The target is proteasome assembly chaperone 3 from Araneoidea, possibly a single domain of it. Its site is a stretch of strands bearing aromatic and aliphatic side chains, bordered by loops rich in lysine and arginine.

Target sequence: MKDIERWEMSSKTGKGIVCGRSTEINITEFRNKYFVIITDCGKIGSMVQVQIENSGSETICNPKVLFGIDKPEVLAVASSLAETCNFKKPVVFGLSLKLYSGSTVKEVTDLLIDIIGVEKST

Starting design, a 64-residue minibinder: QETALEKIARYALRLSFSSGDVDDEQAKRFLQILKKFARMPGVSSEDIDRALDRVLEEVKKELQ

This is the structural model for those sequences.
């Protein structure tokens, strides 16, 4: 069993309050990417791909809207989340939030860290 | 008339299959995850499943 080369997809879900709104997050890890759903309305409004390049001394995050509303604040939130959570693989976000602000990034980041696990909280 | 869920599923599958990230079974499991984030009042769970299955087959055919 242990010698199966096939990557096993894993998925985690969590809930919390983000900017006063009940928010659900799902993180699904594939071999070569993460798919992260963040919604405070029970549906997905936009899809944003963030390519992450760790070349030399810099991390480069290149956000691109694949579907939905192409607003700067949505791209900025997706970019900031990918950077702050230090994902090692490209991330595709499924987003639908009432507010896209700096507070959103902070509170979603806290919830994401809680869902991913607490290995870093010593 | 393609729903938002179908569009999202289509884009996600295109990315995942083209990169070799998933097989059929993993794709189906992922579509069931996406389905949980579809608030479509008046649309049966079975109709949503049929739509997602259609999208899956269309993407697979597209990428042959």
């Amino acid at each position: 069993m242990k010698d199966i080369e096939r990557w096993e997809m894993s998925s985690k879900t969590g809930k919390g309050i983000v900017c006063g709104r009940s928010t659900e997050i799902n993180i699904t890890e594939f071999r070569n990417k993460y798919f992260v759903i963040i919604t405070d309305c029970g549906k997905i409004g936009s899809m944003v791909q963030v390519q992450i390049e760790n070349s030399g001394s810099e991390t480069i995050c290149n956000p691109k809207v694949l579907f939905g509303i192409d607003k700067p604040e949505v791209l900025a939130v997706a970019s900031s989340l990918a950077e702050t959570c230090n994902f090692k693989k490209p991330v595709v976000f499924g987003l639908s939030l009432k507010l896209y602000s700096g507070s959103t990034v902070k509170e979603v980041t806290d919830l994401l860290i809680d869902i991913i696990g607490v290995e870093k909280s010593t | 008339q393609e729903t938002a869920l179908e569009k999202i599923a289509r884009y996600a599958l295109r990315l995942s299959f083209s990169s070799g990230d998933v097989d059929d079974e993993q794709a189906k499991r992922f579509l069931q995850i996406l389905k949980k984030f579809a608030r479509m009042p008046g649309v049966s769970s079975e109709d949503i499943d049929r739509a997602l299955d259609r999208v899956l087959e269309e993407v697979k055919k597209e990428l042959q």

All structures and binding effects here are computed predictions, and none has been measured. Each mutant is made from the current lead, initially the starting design, and compared with it.

D23S+F30K is probably a far worse binder. In the current lead, loop residue D23 forms a salt bridge with target R6, while F30 of helix 2 rests against target T28, F30 and F35. The mutant cannot be placed reliably. Losing the bridge and putting a charge among aromatic rings could both contribute.

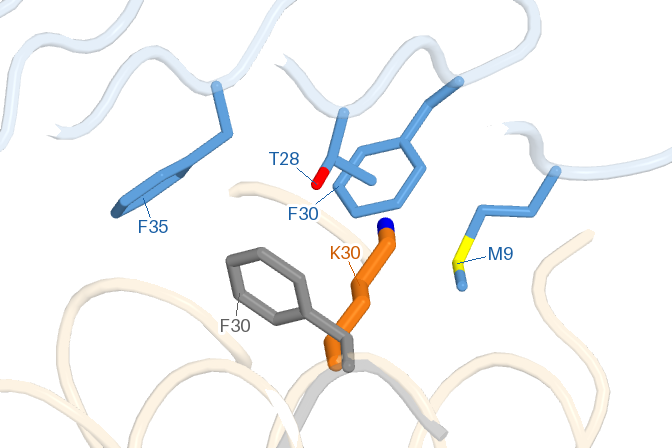
F30K laid onto the earlier pose near target M9, T28, F30 and F35, with the old side chain gray, the new one orange and target residues blue. Here and below, any dashes link polar atoms that lie close in one sampled model; the description keeps to bonds found in a majority of the models.

After G20W+I33N, the binder likely binds far more loosely. Its loop G20 only grazes target R31, and I33 of helix 2 lies lightly against target residues including N26, T28 and I37. No dependable binding mode emerges. A bulky tryptophan may strain the loop, or asparagine may be too polar for its surroundings.

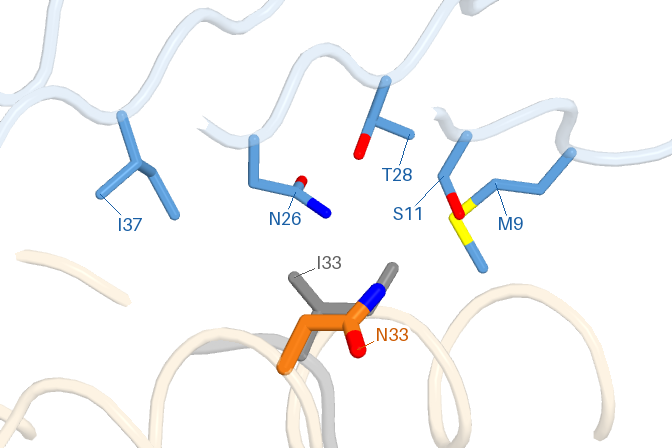
I33N beside target M9, S11, N26, T28 and I37.

Modelling K7I+F37N suggests much poorer binding to the target. Binder K7, in helix 1, leans on target F67, and binder F37 spans target E24, N26, I37, T39 and I44. The mutant's placement is uncertain. A small amide may suit that partly nonpolar surface badly, although the effects of the two mutations cannot be separated.

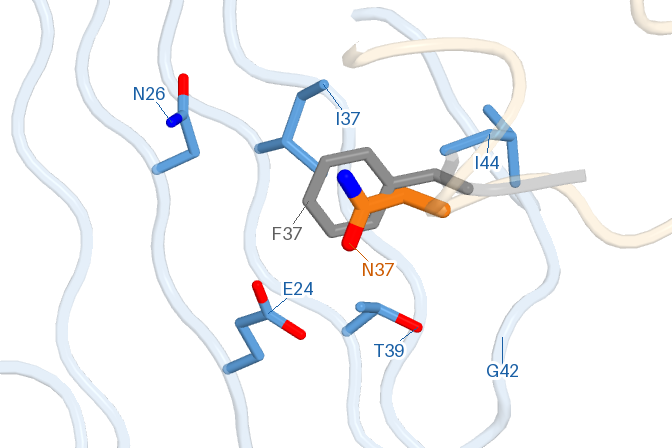
F37N among target E24, N26, I37, T39, G42 and I44.

G20E+A38H is a probable large improvement and becomes the current lead. Both loop positions previously make only glancing contact. Binder E20 now lies against target F30, R31 and N32, hydrogen-bonds to the backbone of R31 and N32, and forms a salt bridge with K33. Binder H38 meets target K43 and I44 and hydrogen-bonds to the I44 backbone. The new loop contacts plausibly outweigh the hydrogen bonds that binder D21 loses with target N32.

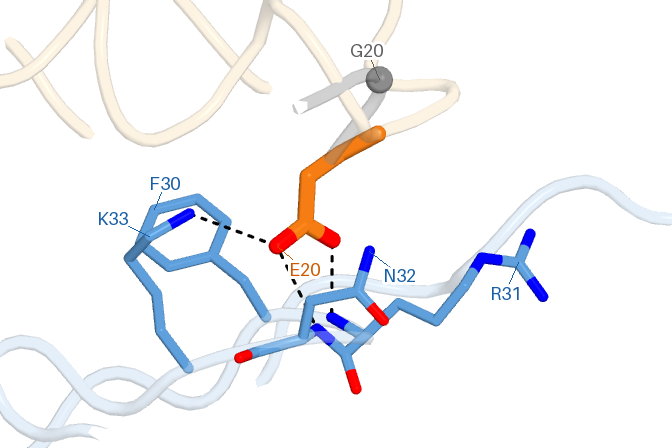
G20E beside target F30, R31, N32 and K33.

Against the current lead, A4I+I8V likely ties on binding and is not kept. In helix 1, position 4 trades a faint touch on target F67 for one on I44, while V8 reaches both, as I8 does. Binder K7 slips off target F67. A slightly smaller aliphatic residue seems adequate at position 8 in this pairing.

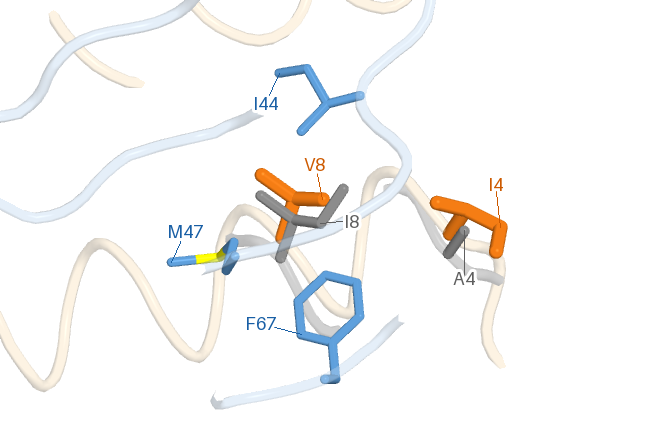
A4I+I8V near target I44, M47 and F67.

K7R+Q26R is probably a neutral change, so the current lead stands. Binder R7 keeps the contact with target F67. In helix 2, R26 lies against target W7, giving up glutamine's contact with M9 and its hydrogen bonds to the W7 and M9 backbone. Those bonds may matter little, or a new one between binder S19 and target N32 may compensate.

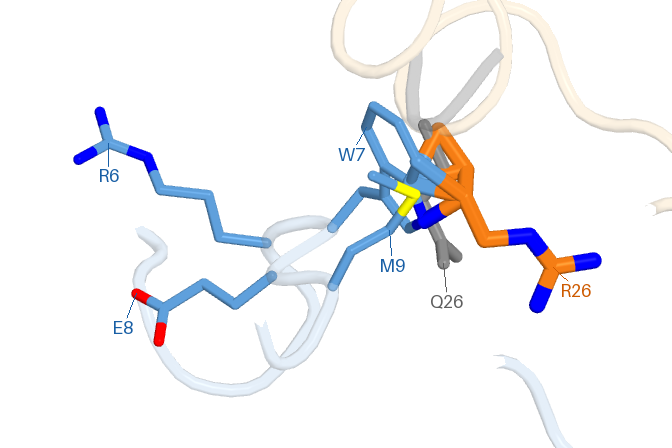
Q26R alongside target R6, W7, E8 and M9.

After K7A+R29V, the binder likely binds as before, and neither mutation is retained. Binder A7 still touches target F67, and V29 in helix 2 still touches target M9. Both partners are nonpolar, which may explain why the long, positively charged side chains are dispensable.

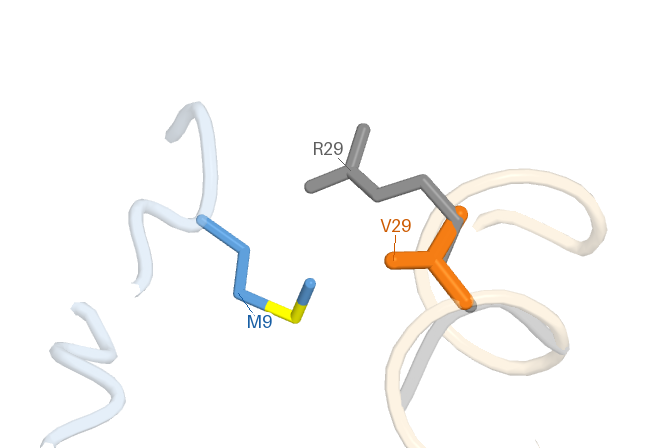
R29V next to target M9.

Predictions for K7R+H38F suggest much poorer binding. Binder R7 stays on target F67. Binder F38 contacts target I37, I44 and G94, but its ring cannot make histidine's hydrogen bond to the I44 backbone. Neighbouring binder R39 also loses its salt bridge to target E24 and its backbone hydrogen bond to K43. Since K7R is tolerated in an earlier pairing, H38F is the likelier cause.

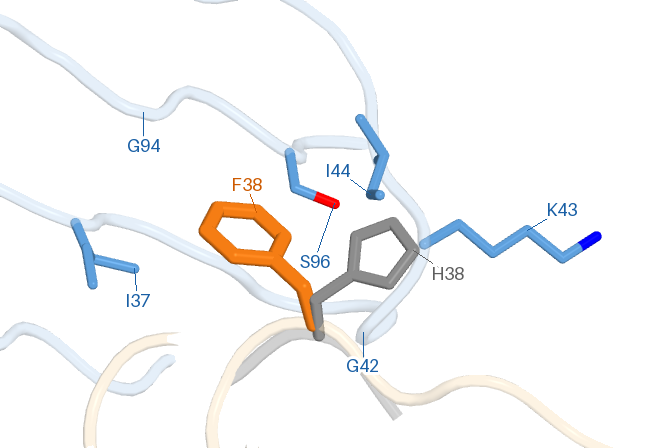
H38F among target I37, G42, K43, I44, G94 and S96.

E20Y+F30T is a probable impairment. Binder Y20 finds no lasting contact, forfeiting glutamate's hydrogen bonds and its salt bridge with target K33. Binder T30 only brushes target M9 and F30, where phenylalanine covers those along with T28 and F35. Either loss could explain the decline.

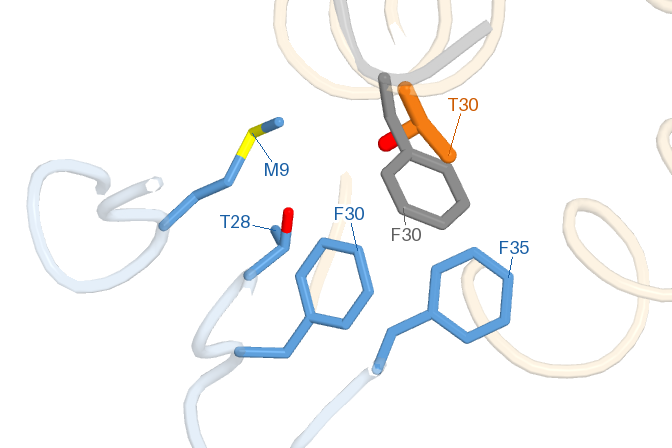
F30T facing target M9, T28, F30 and F35.

Against the current lead, Q26A likely ties on binding and is set aside. Alanine still touches target M9 but drops the hydrogen bonds to the W7 and M9 backbone. This single mutation suggests that they add little, perhaps because water satisfies those groups equally well.

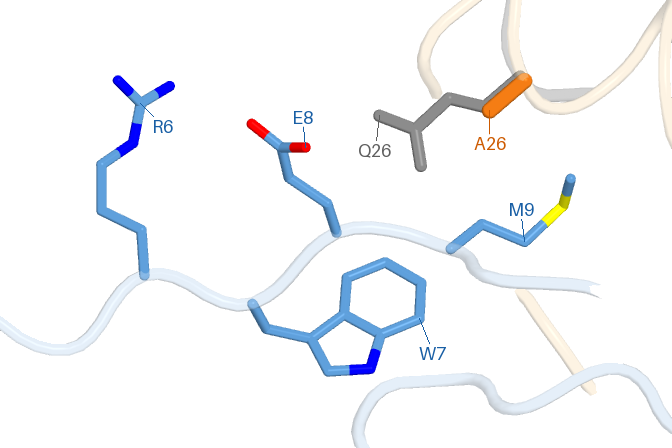
Q26A alongside target R6, W7, E8 and M9.

F37A is probably a neutral change and is not carried forward. The ring's contacts with target E24, I25, N26 and I37 give way to alanine's with I37 and I44, and binder R39 loses its salt bridge to target E24. The backbone hydrogen bond to target K43 survives. With E20 and H38 present, the binder appears to need neither the ring nor that bridge.

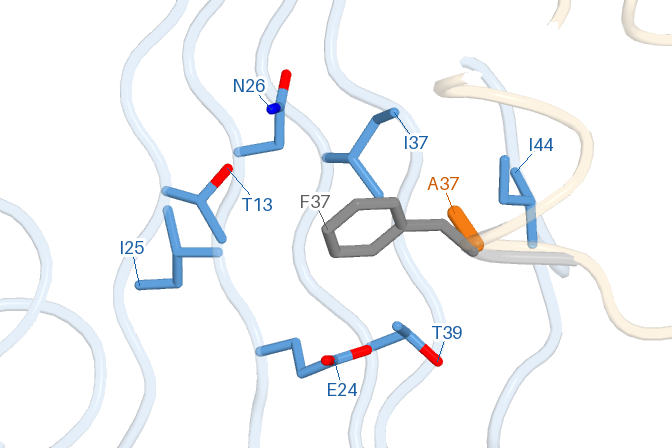
F37A near target T13, E24, I25, N26, I37, T39 and I44.

After S19N, binding is likely unchanged, and so is the current lead. This helix 1 position loses its backbone hydrogen bond to target N32 and makes no stable contact in return. Binder E20 gains a salt bridge with target R31, which may offset the loss.

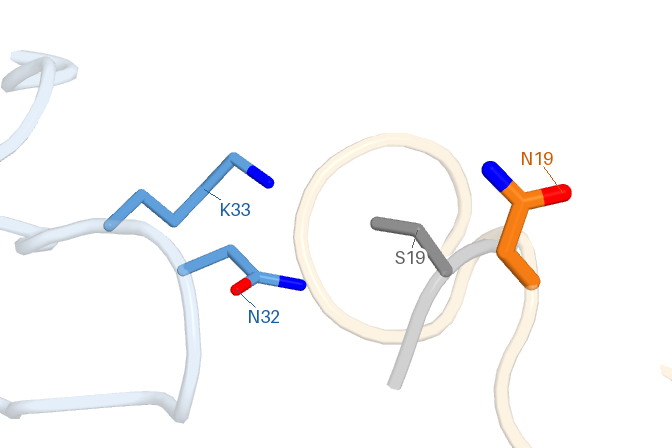
S19N beside target N32 and K33.

Modelling A12S suggests about the same binding, and alanine stays. Either side chain sits in helix 1 against target F35. Serine is probably small enough to fit the same space, with no evident benefit from its hydroxyl.

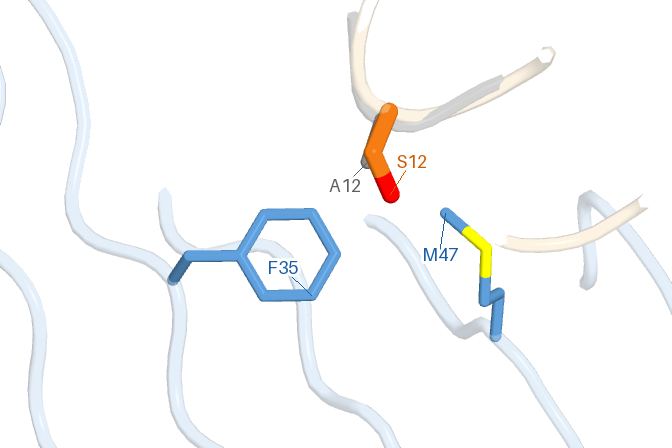
A12S near target F35 and M47.

F30Y+R39M is a probable severe impairment. Binder Y30 keeps phenylalanine's partners, target M9, T28, F30 and F35. Binder M39 disengages, losing arginine's salt bridge to target E24 and its backbone hydrogen bonds to G42 and K43, while helix 2 loses some packing on the strands. The bridge also disappears with F37A at no apparent cost, so the lost backbone bonds or a poorly accommodated tyrosine hydroxyl are stronger suspects.

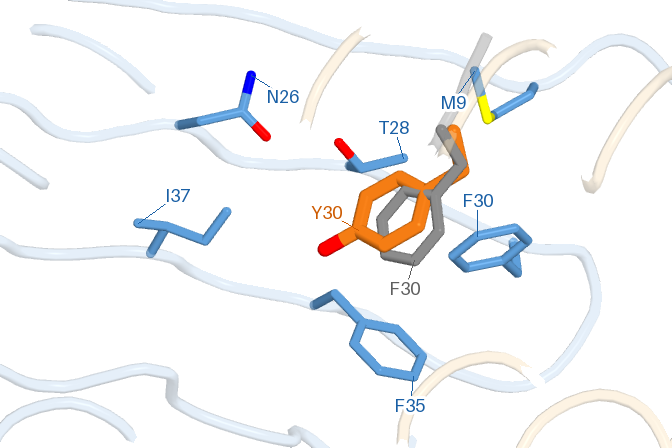
F30Y among target M9, N26, T28, F30, F35 and I37.

Against the current lead, S16I likely wins on binding and is carried forward. Serine in helix 1 touches only target F30, whereas isoleucine reaches F35 as well. Covering these aromatic rings with a branched nonpolar side chain plausibly more than repays the loss of binder L15's backbone hydrogen bond to target K33.

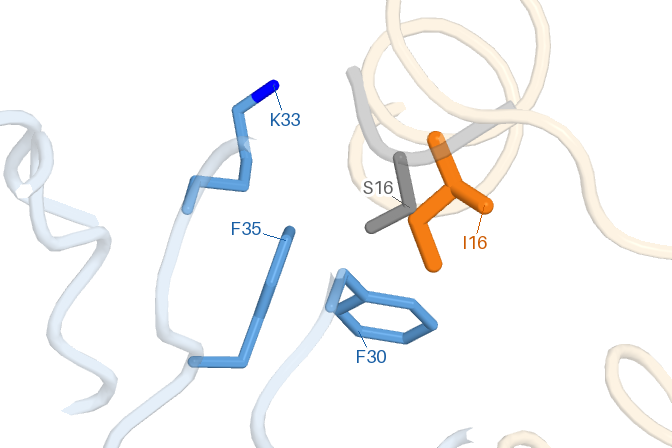
S16I beside target F30, K33 and F35.

Y11I+V22A is probably a better binder and becomes the current lead. In helix 1, I11 keeps tyrosine's contacts with target L66 and F67 and adds M47. Loop residue A22 stays on target F30, while binder F30 loses touch with target M9. Isoleucine may fit the nonpolar patch better, but neither mutation is tested alone.

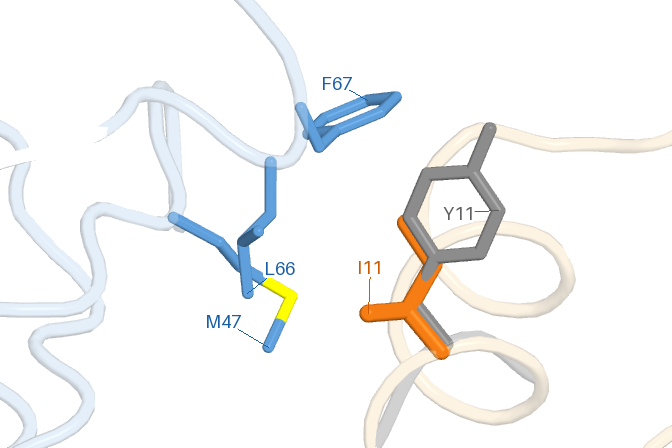
Y11I facing target M47, L66 and F67.

The best design overall carries Y11I+S16I+G20E+V22A+A38H. It is predicted to bind far better than the start, with a confidently modelled interface.

Final sequence: QETALEKIARIALRLIFSSEDADDEQAKRFLQILKKFHRMPGVSSEDIDRALDRVLEEVKKELQ

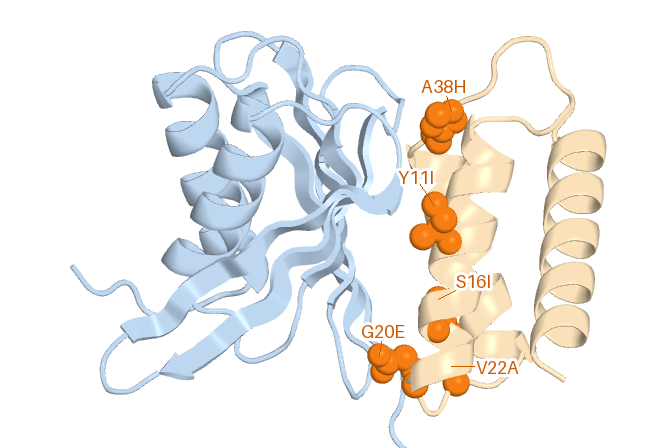
The final complex, with the target pale blue, the binder pale orange and side chains that differ from the start as orange spheres.

The predictions favor a nonpolar helical face with polar anchors in the binder's loops. On that face, they favor aliphatic residues at binder positions 8 and 11 against the target patch of I44, M47, L66 and F67, and isoleucine at 16 and phenylalanine at 30 against target F30 and F35. Alanine suffices at 22 alongside I11. The anchors, introduced together, are glutamate at 20 for the target's R31 to K33 loop and histidine at 38 for its I44 backbone, with binder R39 adding backbone hydrogen bonds nearby.

Binder positions 7, 26 and 29 appear permissive, 12 accepts serine, and 37 accepts alanine once the anchors are present. The predictions argue against charged or hydroxyl-bearing residues at 30, asparagine at 33 or 37, bulky aromatics at 20, phenylalanine at 38 and methionine at 39, although each of these warnings rests on mutants with a second mutation.